# Side-chain swaps in a nanobody against NapD

The target is the chaperone NapD from Gammaproteobacteria: MSEELHIASMILHVLPAHLPNLTAWAEGQSDLEIRASSPEGKVVVVIEKPHQQDILSVIDDAEQQPGVLSCTLVYHEVMSPAEGDQELLHLAPGA

The starting binder is a nanobody, numbered sequentially along its chain: QVQLVETGGGLVQAGGSLRLSCVASGGTGSLSAMGWFRQAPGKERDFVAGISWLTGSTYYQDSVKGRFTISRDNAKNTVYLQMNSLKPEDTAVYYCKAIAFNEFPEIYLESVWGRGTLVTVSS

Structure prediction before any mutation:
């Protein structure tokens, strides 16, 4: 079983009245953390997942939550390459 | 400004053990993950082990599985690498890496490297 450590940050824009609902949804996700929010509905979240597809699934789930207008991936890094012949992990600056 | 300081490197005979430590300090935010990379002379920096700060899940390059153990102490913002059954091919400068928040002026993620600590495994 190959596992990676994907770390991603996303910016959600949510209608302010729905901030409590988004917070509750986020707290139900064991590998997701809200790092900042504004009363205007800008929410910064970080997730850690073993596969890239898991990040995509979180984005889909977040966009389906009530009041969420958008979920934009703004940071993605793979700290632990999957297996075998990957001798090199290069992360582009600012990526 | 998170800063990383590695300690614990040194000279050890093959088959021996070393424990590396990396302390994160000086930042205004929390850690998301930490890990260890190494760079042997003439080679590119290579992943060794990583740990999620949120979940505690650990990840290892295949060549070190069973010999190296990564762990953390959340209270001290410290990650450790216990290296057992060391081989000459483990000789490298070991670098700590952290993915951390910088909270001013806006919250964002950044990656930060330590200065490295030399591990030499003699036969």
């Amino acid at each position: 079983m190959s596992e990676e450590l994907h770390i991603a940050s996303m910016i959600l824009h949510v209608l302010p009245a729905h901030l409590p609902n988004l917070t509750a949804w986020a707290e139900g996700q064991s590998d997701l953390e809200i790092r900042a929010s504004s009363p205007e509905g800008k929410v910064v979240v970080v997730i850690e997942k073993p596969h890239q597809q898991d990040i995509l699934s979180v984005i889909d789930d977040a966009e389906q939550q009530p009041g969420v207008l958008s979920c934009t991936l703004v940071y993605h890094e793979v700290m632990s390459p999957a297996e075998g012949d990957q001798e090199l992990l290069h992360l582009a600056p600012g990526a | 400004q998170v800063q990383l300081v590695e300690t614990g490197g040194g000279l050890v005979q093959a088959g021996g053990s070393l424990r590396l430590s990396c302390v994160a300090s000086g930042g205004t935010g929390s850690l998301s993950a930490m890990g260890w990379f190494r760079q042997a002379p003439g080679k590119e920096r290579d992943f060794v082990a990583g740990i999620s700060w949120l979940t505690g899940s650990t990840y290892y390059q295949d060549s070190v599985k069973g010999r190296f153990t990564i762990s953390r102490d959340n209270a001290k913002n410290t990650v450790y690498l216990q290296m057992n059954s060391l081989k000459p091919e483990d000789t490298a400068v070991y670098y700590c890496k952290a993915i951390a928040f910088n909270e001013f002026p806006e919250i964002y993620l950044e990656s930060v490297w330590g200065r490295g600590t030399l591990v030499t495994v003699s036969s």

Every structure and every effect on binding described here is a computer prediction, not a measurement.

## The CDR3 and CDR1 loops

Binder Ile99, in CDR3, rests against the target's Ile7, Tyr75, Glu77 and Met79. Suppose a variant swaps isoleucine 99 to phenylalanine: what happens to its predicted binding?

Result: It probably weakens. The variant has no reliable placement on the target, perhaps because a rigid ring does not fit where the compact, branched isoleucine does. The starting design remains the baseline, the best design so far and the one each swap is made on.

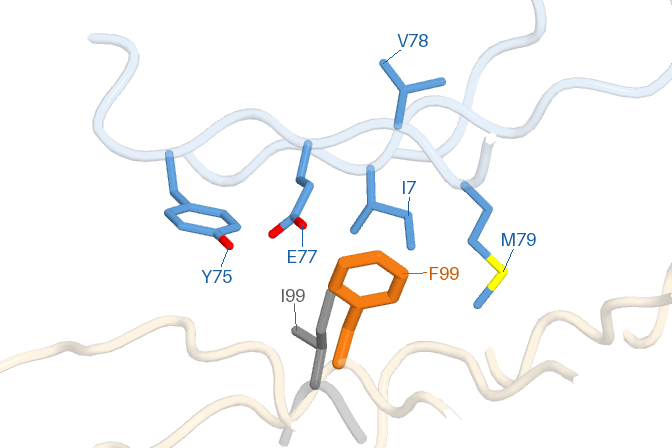
Isoleucine 99 to phenylalanine, with the old side chain gray, the new one orange, and target residues including Ile7, Tyr75, Glu77 and Met79 blue. Dashes in these pictures mark polar contacts in a single prediction; the text goes by what most predictions agree on, which may be fewer bonds.

Binder Glu103, also in CDR3, has no stable contact with the target. Is predicted binding gained or reduced by swapping glutamate 103 to tryptophan?

Result: Reduced, and the model no longer settles on a bound position. The contacts do not explain why, and the swap is dropped.

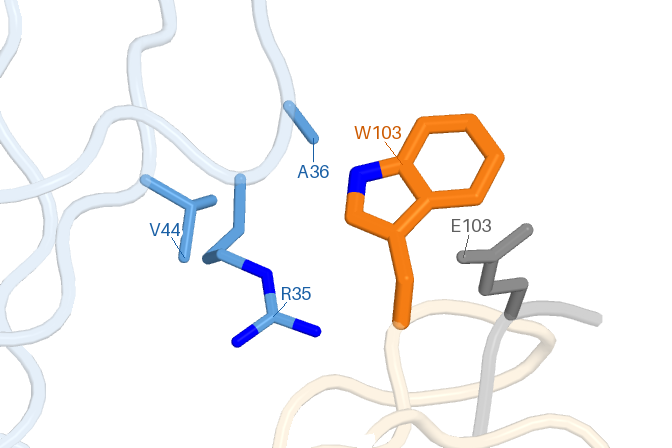
Glutamate 103 to tryptophan, with target Arg35, Ala36 and Val44.

Binder Met34, in CDR1, only grazes target Met79. What consequence does swapping methionine 34 to phenylalanine have for predicted binding?

Result: Essentially none. The ring also just brushes Met79, while the binder shifts so that its Ile107 gains target Val44 and its Ala33 loses target Met79. These changes may offset each other, and the baseline stays.

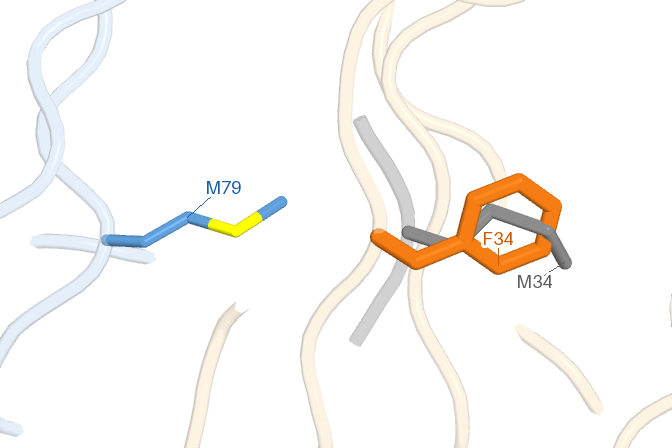
Methionine 34 to phenylalanine, with target Met79.

Suppose the same lightly touching residue is made smaller, swapping methionine 34 to valine. What is expected of binding?

Result: Probably little change. Valine keeps the faint touch on target Met79, and a new salt bridge from binder Glu106 to target Lys42 brings no clear benefit. Position 34 seems too marginal to the interface for hydrophobic size to matter, so methionine stays.

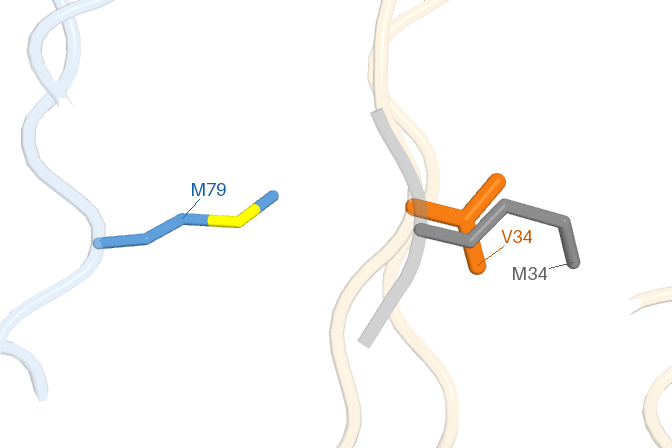
Methionine 34 to valine, with target Met79.

## Serines in CDR2 and CDR3

Binder Ser52, in CDR2, hydrogen-bonds to target Glu48. Is modelled binding gained or reduced by swapping serine 52 to aspartate?

Result: Reduced, with no dependable bound arrangement. Aspartate is larger than serine and cannot normally donate a hydrogen bond to a carboxylate. It may fit poorly, and its negative charge may also repel Glu48.

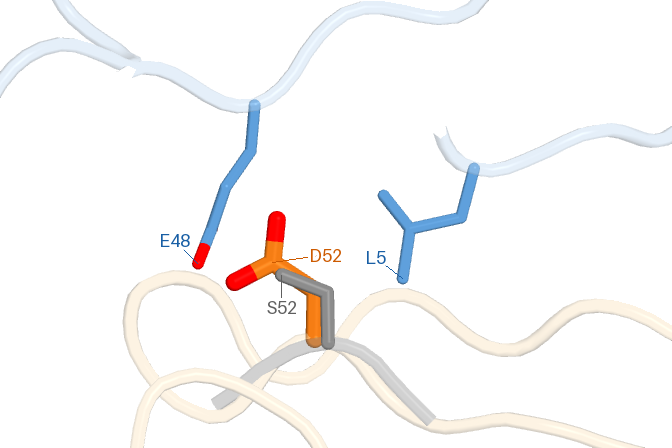
Serine 52 to aspartate, with target Leu5 and Glu48.

Binder Ser111, late in CDR3, makes only glancing contact with target Tyr75 and Glu77. What does swapping serine 111 to phenylalanine do to predicted binding?

Result: Binding becomes weaker, and the variant cannot be placed with confidence. Serine's light touch may mean there is little spare room here, rather than a gap to fill.

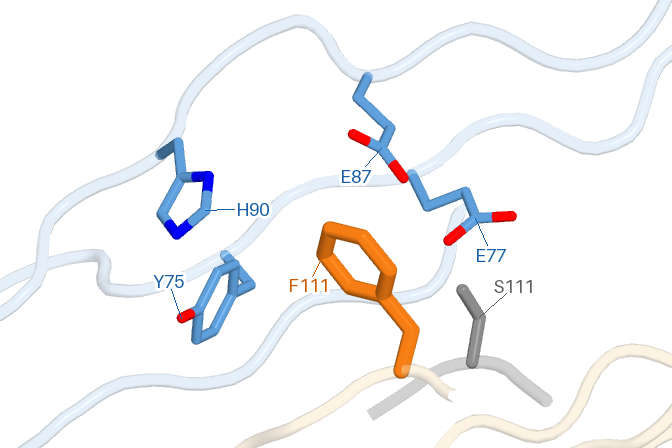
Serine 111 to phenylalanine, with target Tyr75, Glu77, Glu87 and His90.

Suppose the binder's hydrogen-bond partner for target Glu48 is given a neutral amide, swapping serine 52 to asparagine. How does predicted binding respond?

Result: It probably weakens, and the docking is uncertain. Asparagine is uncharged and can donate hydrogen bonds, so charge alone is unlikely to explain this position's sensitivity. The size and reach of serine may matter more.

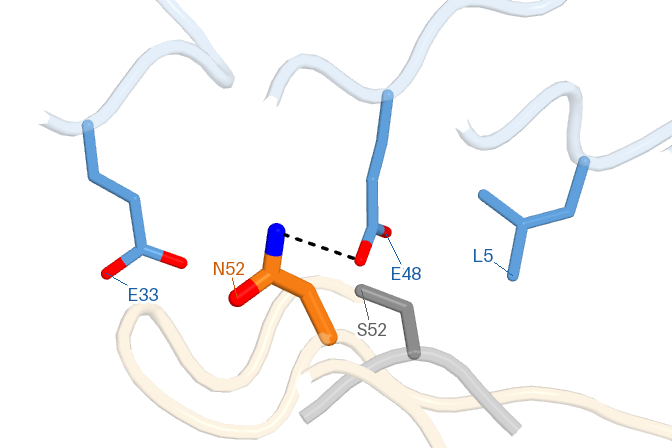
Serine 52 to asparagine, with target Leu5, Glu33 and Glu48.

Is computed binding gained or reduced if that same partner of target Glu48 becomes long and nonpolar, swapping serine 52 to methionine?

Result: Reduced, again without a trustworthy placement. Acidic, amide and hydrophobic replacements all fare worse, which suggests that the site suits a small hydroxyl next to Glu48. The baseline keeps Ser52.

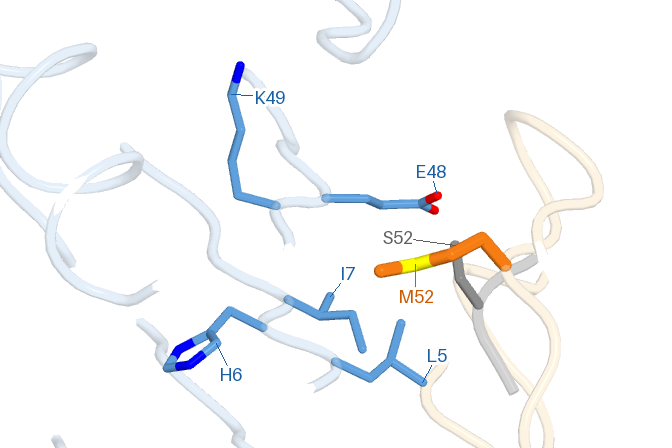
Serine 52 to methionine, with target Leu5, Ile7 and Glu48 among the residues shown.

What consequence does swapping serine 111 to aspartate, where the binder skims target Tyr75 and Glu77, have for predicted binding?

Result: Binding becomes weaker, and no convincing complex emerges. Like phenylalanine, aspartate may crowd this spot, and it would also bring negative charge close to Glu77. The baseline keeps Ser111.

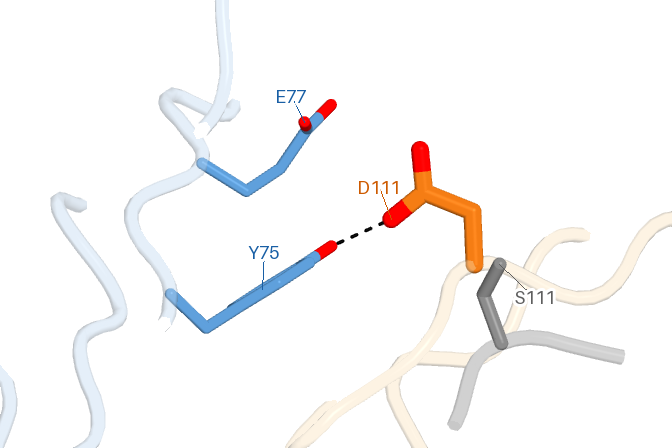
Serine 111 to aspartate, with target Tyr75 and Glu77.

## Outlying loop residues and the base of CDR3

Binder Glu106, in CDR3, holds no lasting contact with the target. Suppose a variant swaps glutamate 106 to leucine: what would the predicted effect be?

Result: Probably very little. Leucine just reaches target Lys42, apparently burying too little surface to matter. The swap is not carried forward.

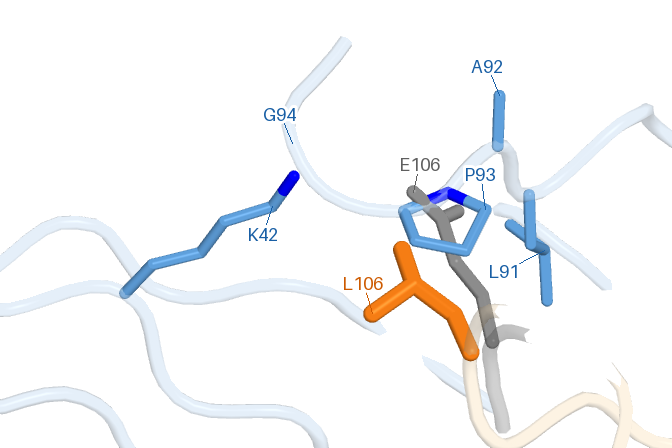
Glutamate 106 to leucine, with the old binder overlaid on the new pose, and target Lys42 and Leu91 to Gly94.

Binder Trp53, in CDR2, likewise has no consistent partner on the target. Is predicted binding gained or reduced by swapping tryptophan 53 to asparagine?

Result: Neither; it is about the same. That fits a side chain that contributes little directly, but the variant's position on the target is uncertain, so the tie deserves caution. Tryptophan stays.

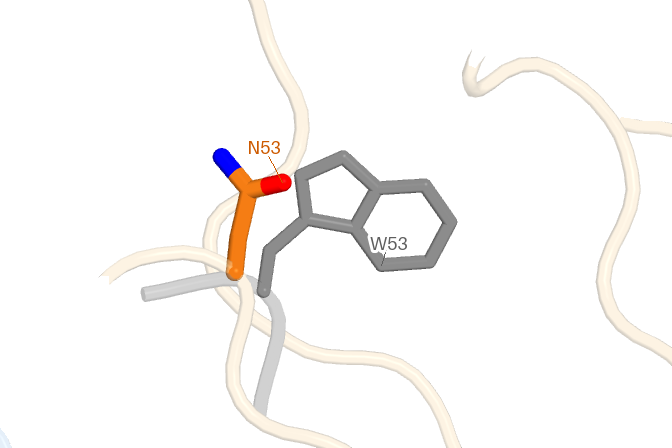
Tryptophan 53 to asparagine, with no target residue near enough to draw.

Binder Tyr108, in CDR3, does not touch the target in any steady way. What consequence does swapping tyrosine 108 to arginine have for predicted binding?

Result: Binding becomes stronger, and this variant is the new baseline. Arginine has no steady contact either, though binder Phe101 gains target Val44 and binder Leu109 loses target Val46. The contacts do not really explain the gain; general attraction to this acidic target is one possibility.

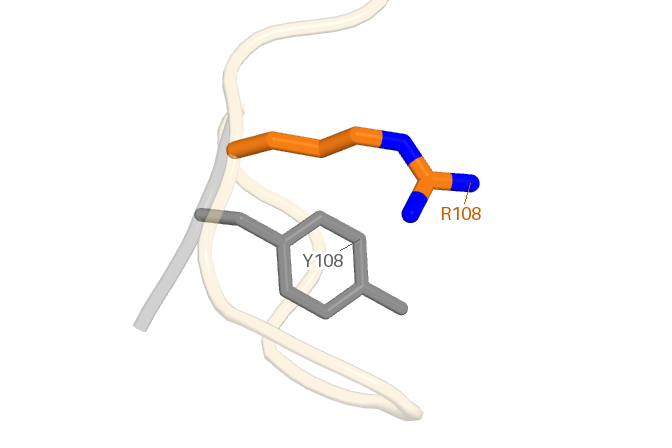
Tyrosine 108 to arginine, with no target residue within drawing range.

Binder Lys97, at the base of CDR3, forms a salt bridge with target Glu77. Suppose a variant swaps lysine 97 to tyrosine: what happens to modelled binding?

Result: It is likely to weaken greatly, and the variant has no reliable pose. A neutral ring cannot replace the charge pairing and may be too bulky, so the salt bridge looks like an important anchor. Lysine stays.

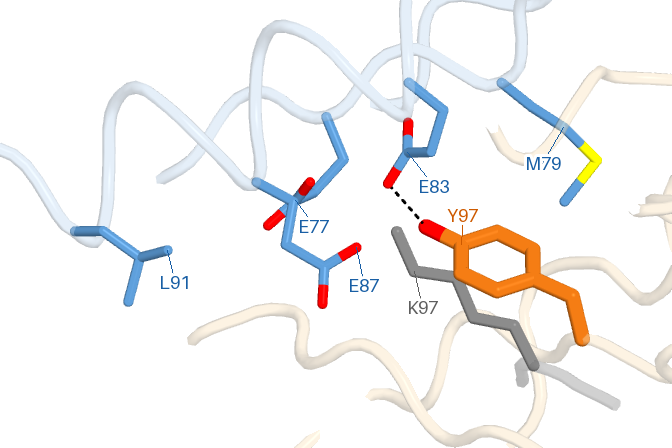
Lysine 97 to tyrosine, with target Glu77, Met79, Glu83, Glu87 and Leu91.

## CDR2 and CDR3 against the target's two ends

Binder Tyr59, in CDR2, lies against target Glu4 and Leu5. Is predicted binding gained or reduced by swapping tyrosine 59 to leucine?

Result: Gained, by a large margin, and the variant becomes the baseline. Leucine touches target Glu3, Glu4, Met79 and Pro81, bridging the start of the chain and a much later segment. Elsewhere, binder Phe47 gains target Gly84, binder Leu54 gains target Leu32, and binder Arg108 reaches target Pro93. The smaller hydrophobic side chain probably lets the surfaces settle together more closely.

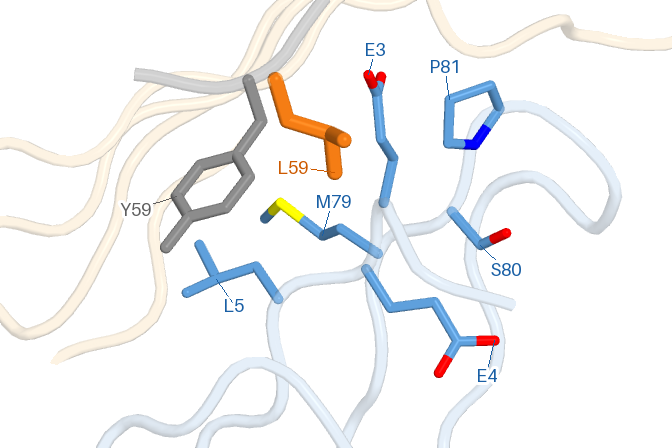
Tyrosine 59 to leucine, with target Glu3 to Leu5 and Met79 to Pro81.

In this baseline, binder Arg108 hydrogen-bonds to the backbone of target Leu91 and leans on target Pro93. What does swapping arginine 108 to leucine do to predicted binding?

Result: Binding becomes weaker. Leucine keeps the Pro93 contact but loses the hydrogen bond. Since arginine outperforms both tyrosine and leucine, its positive charge and long polar reach probably matter more than hydrophobic surface. Arginine stays.

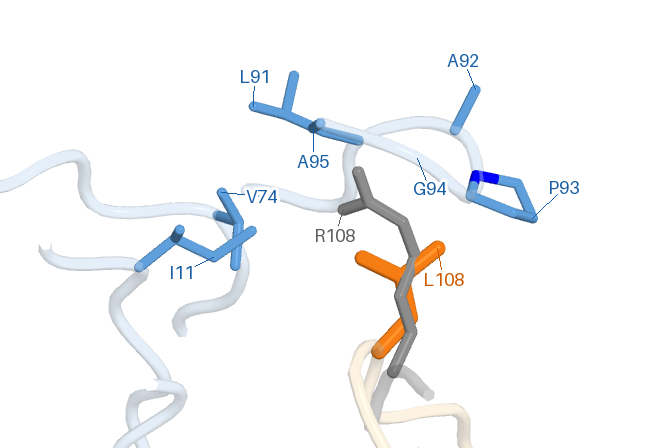
Arginine 108 to leucine, with target residues including Leu91, Ala92 and Pro93.

Binder Leu109, in CDR3, sits on target Ser9 and Tyr75, and its backbone hydrogen-bonds to target His90. Suppose a variant swaps leucine 109 to isoleucine: how is binding expected to change?

Result: It probably weakens. Isoleucine keeps Tyr75 and gains target Val46, but loses Ser9 and the His90 bond. A new hydrogen bond from the backbone of binder Trp53 to target Glu48 does not compensate. Branching closer to the backbone may alter how the loop lies, and leucine is retained.

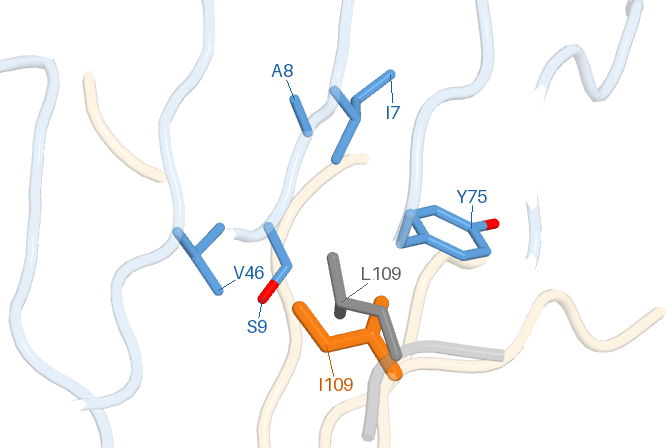
Leucine 109 to isoleucine, with target Ile7, Ala8, Ser9, Val46 and Tyr75.

Binder Ser57, in CDR2, makes no regular contact with the target. Is predicted binding gained or reduced by swapping serine 57 to arginine?

Result: Gained, and the swap is kept. Arginine forms salt bridges with target Glu3 and Glu48, hydrogen-bonds to the backbone of target Glu4 and rests on target Pro50. Binder Phe37, Ser52 and Leu54 gain packing on target Met79, Glu48 and Val46, respectively, while binder Phe47, Ser52 and Leu54 lose target Gly84, Leu5 and Asp31. The likely reason for the gain is that a long, positive side chain reaches an acidic patch that serine cannot.

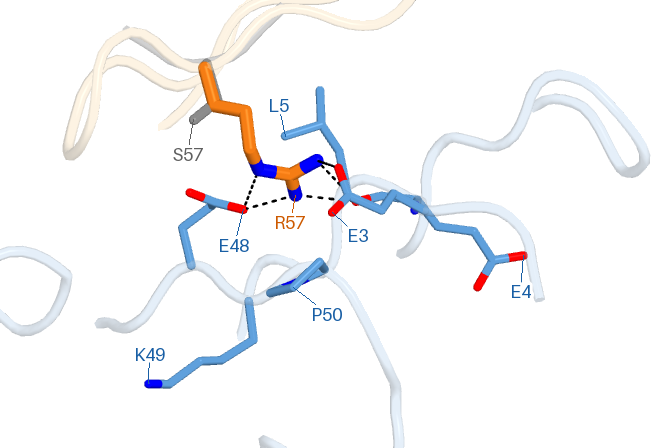
Serine 57 to arginine, with target Glu3 to Leu5 and Glu48 to Pro50.

## The whole interface

The best design combines tyrosine 108 to arginine, tyrosine 59 to leucine and serine 57 to arginine. It is predicted to bind far better than the starting nanobody, with a confidently modelled interface.

Its sequence is: QVQLVETGGGLVQAGGSLRLSCVASGGTGSLSAMGWFRQAPGKERDFVAGISWLTGRTLYQDSVKGRFTISRDNAKNTVYLQMNSLKPEDTAVYYCKAIAFNEFPEIRLESVWGRGTLVTVSS

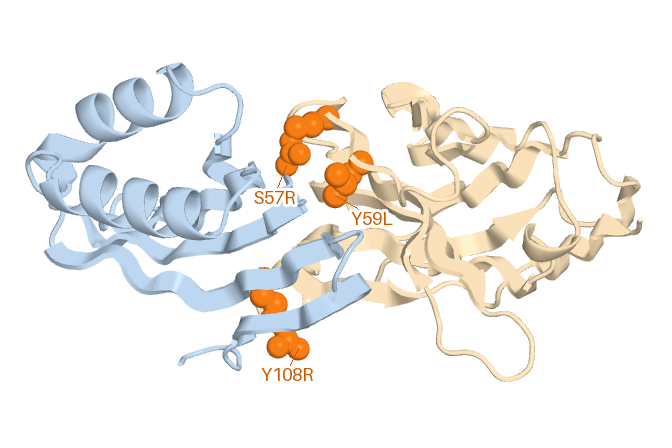
The final complex, with the target pale blue, the binder pale orange and the side chains that differ from the start as orange spheres.

What does NapD want from a binder? The predictions favor positive side chains facing its acidic patches: binder Lys97 against target Glu77 and Asp85, and binder Arg57 against target Glu3 and Glu48. Arginine is also preferred at binder position 108, where it ends up hydrogen-bonding to target His90 and resting on target Pro93.

For packing, they favor medium-sized aliphatic residues of the appropriate shape. Binder Leu59 spans target Glu3 to Leu5 and Pro81, binder Ile99 covers target Ile7, Tyr75 and Glu77, and binder Leu109 meets target Ser9 and Tyr75. Binder Phe37 and Phe47 on target Met79, and binder Phe101 on target Arg35, Val44 and Val46, add aromatic contacts, though no variant tests them.

The predictions also favor small serines at binder position 52, which bonds to target Glu48, and at 111, along with keeping binder Glu103, which finally pairs with target Arg35. They argue against aromatic rings at binder positions 59, 97, 99, 103 and 111, against aspartate beside the target's glutamates, and against isoleucine at 109. The swaps tried at binder positions 34, 106 and, less certainly, 53 offer no predicted gain.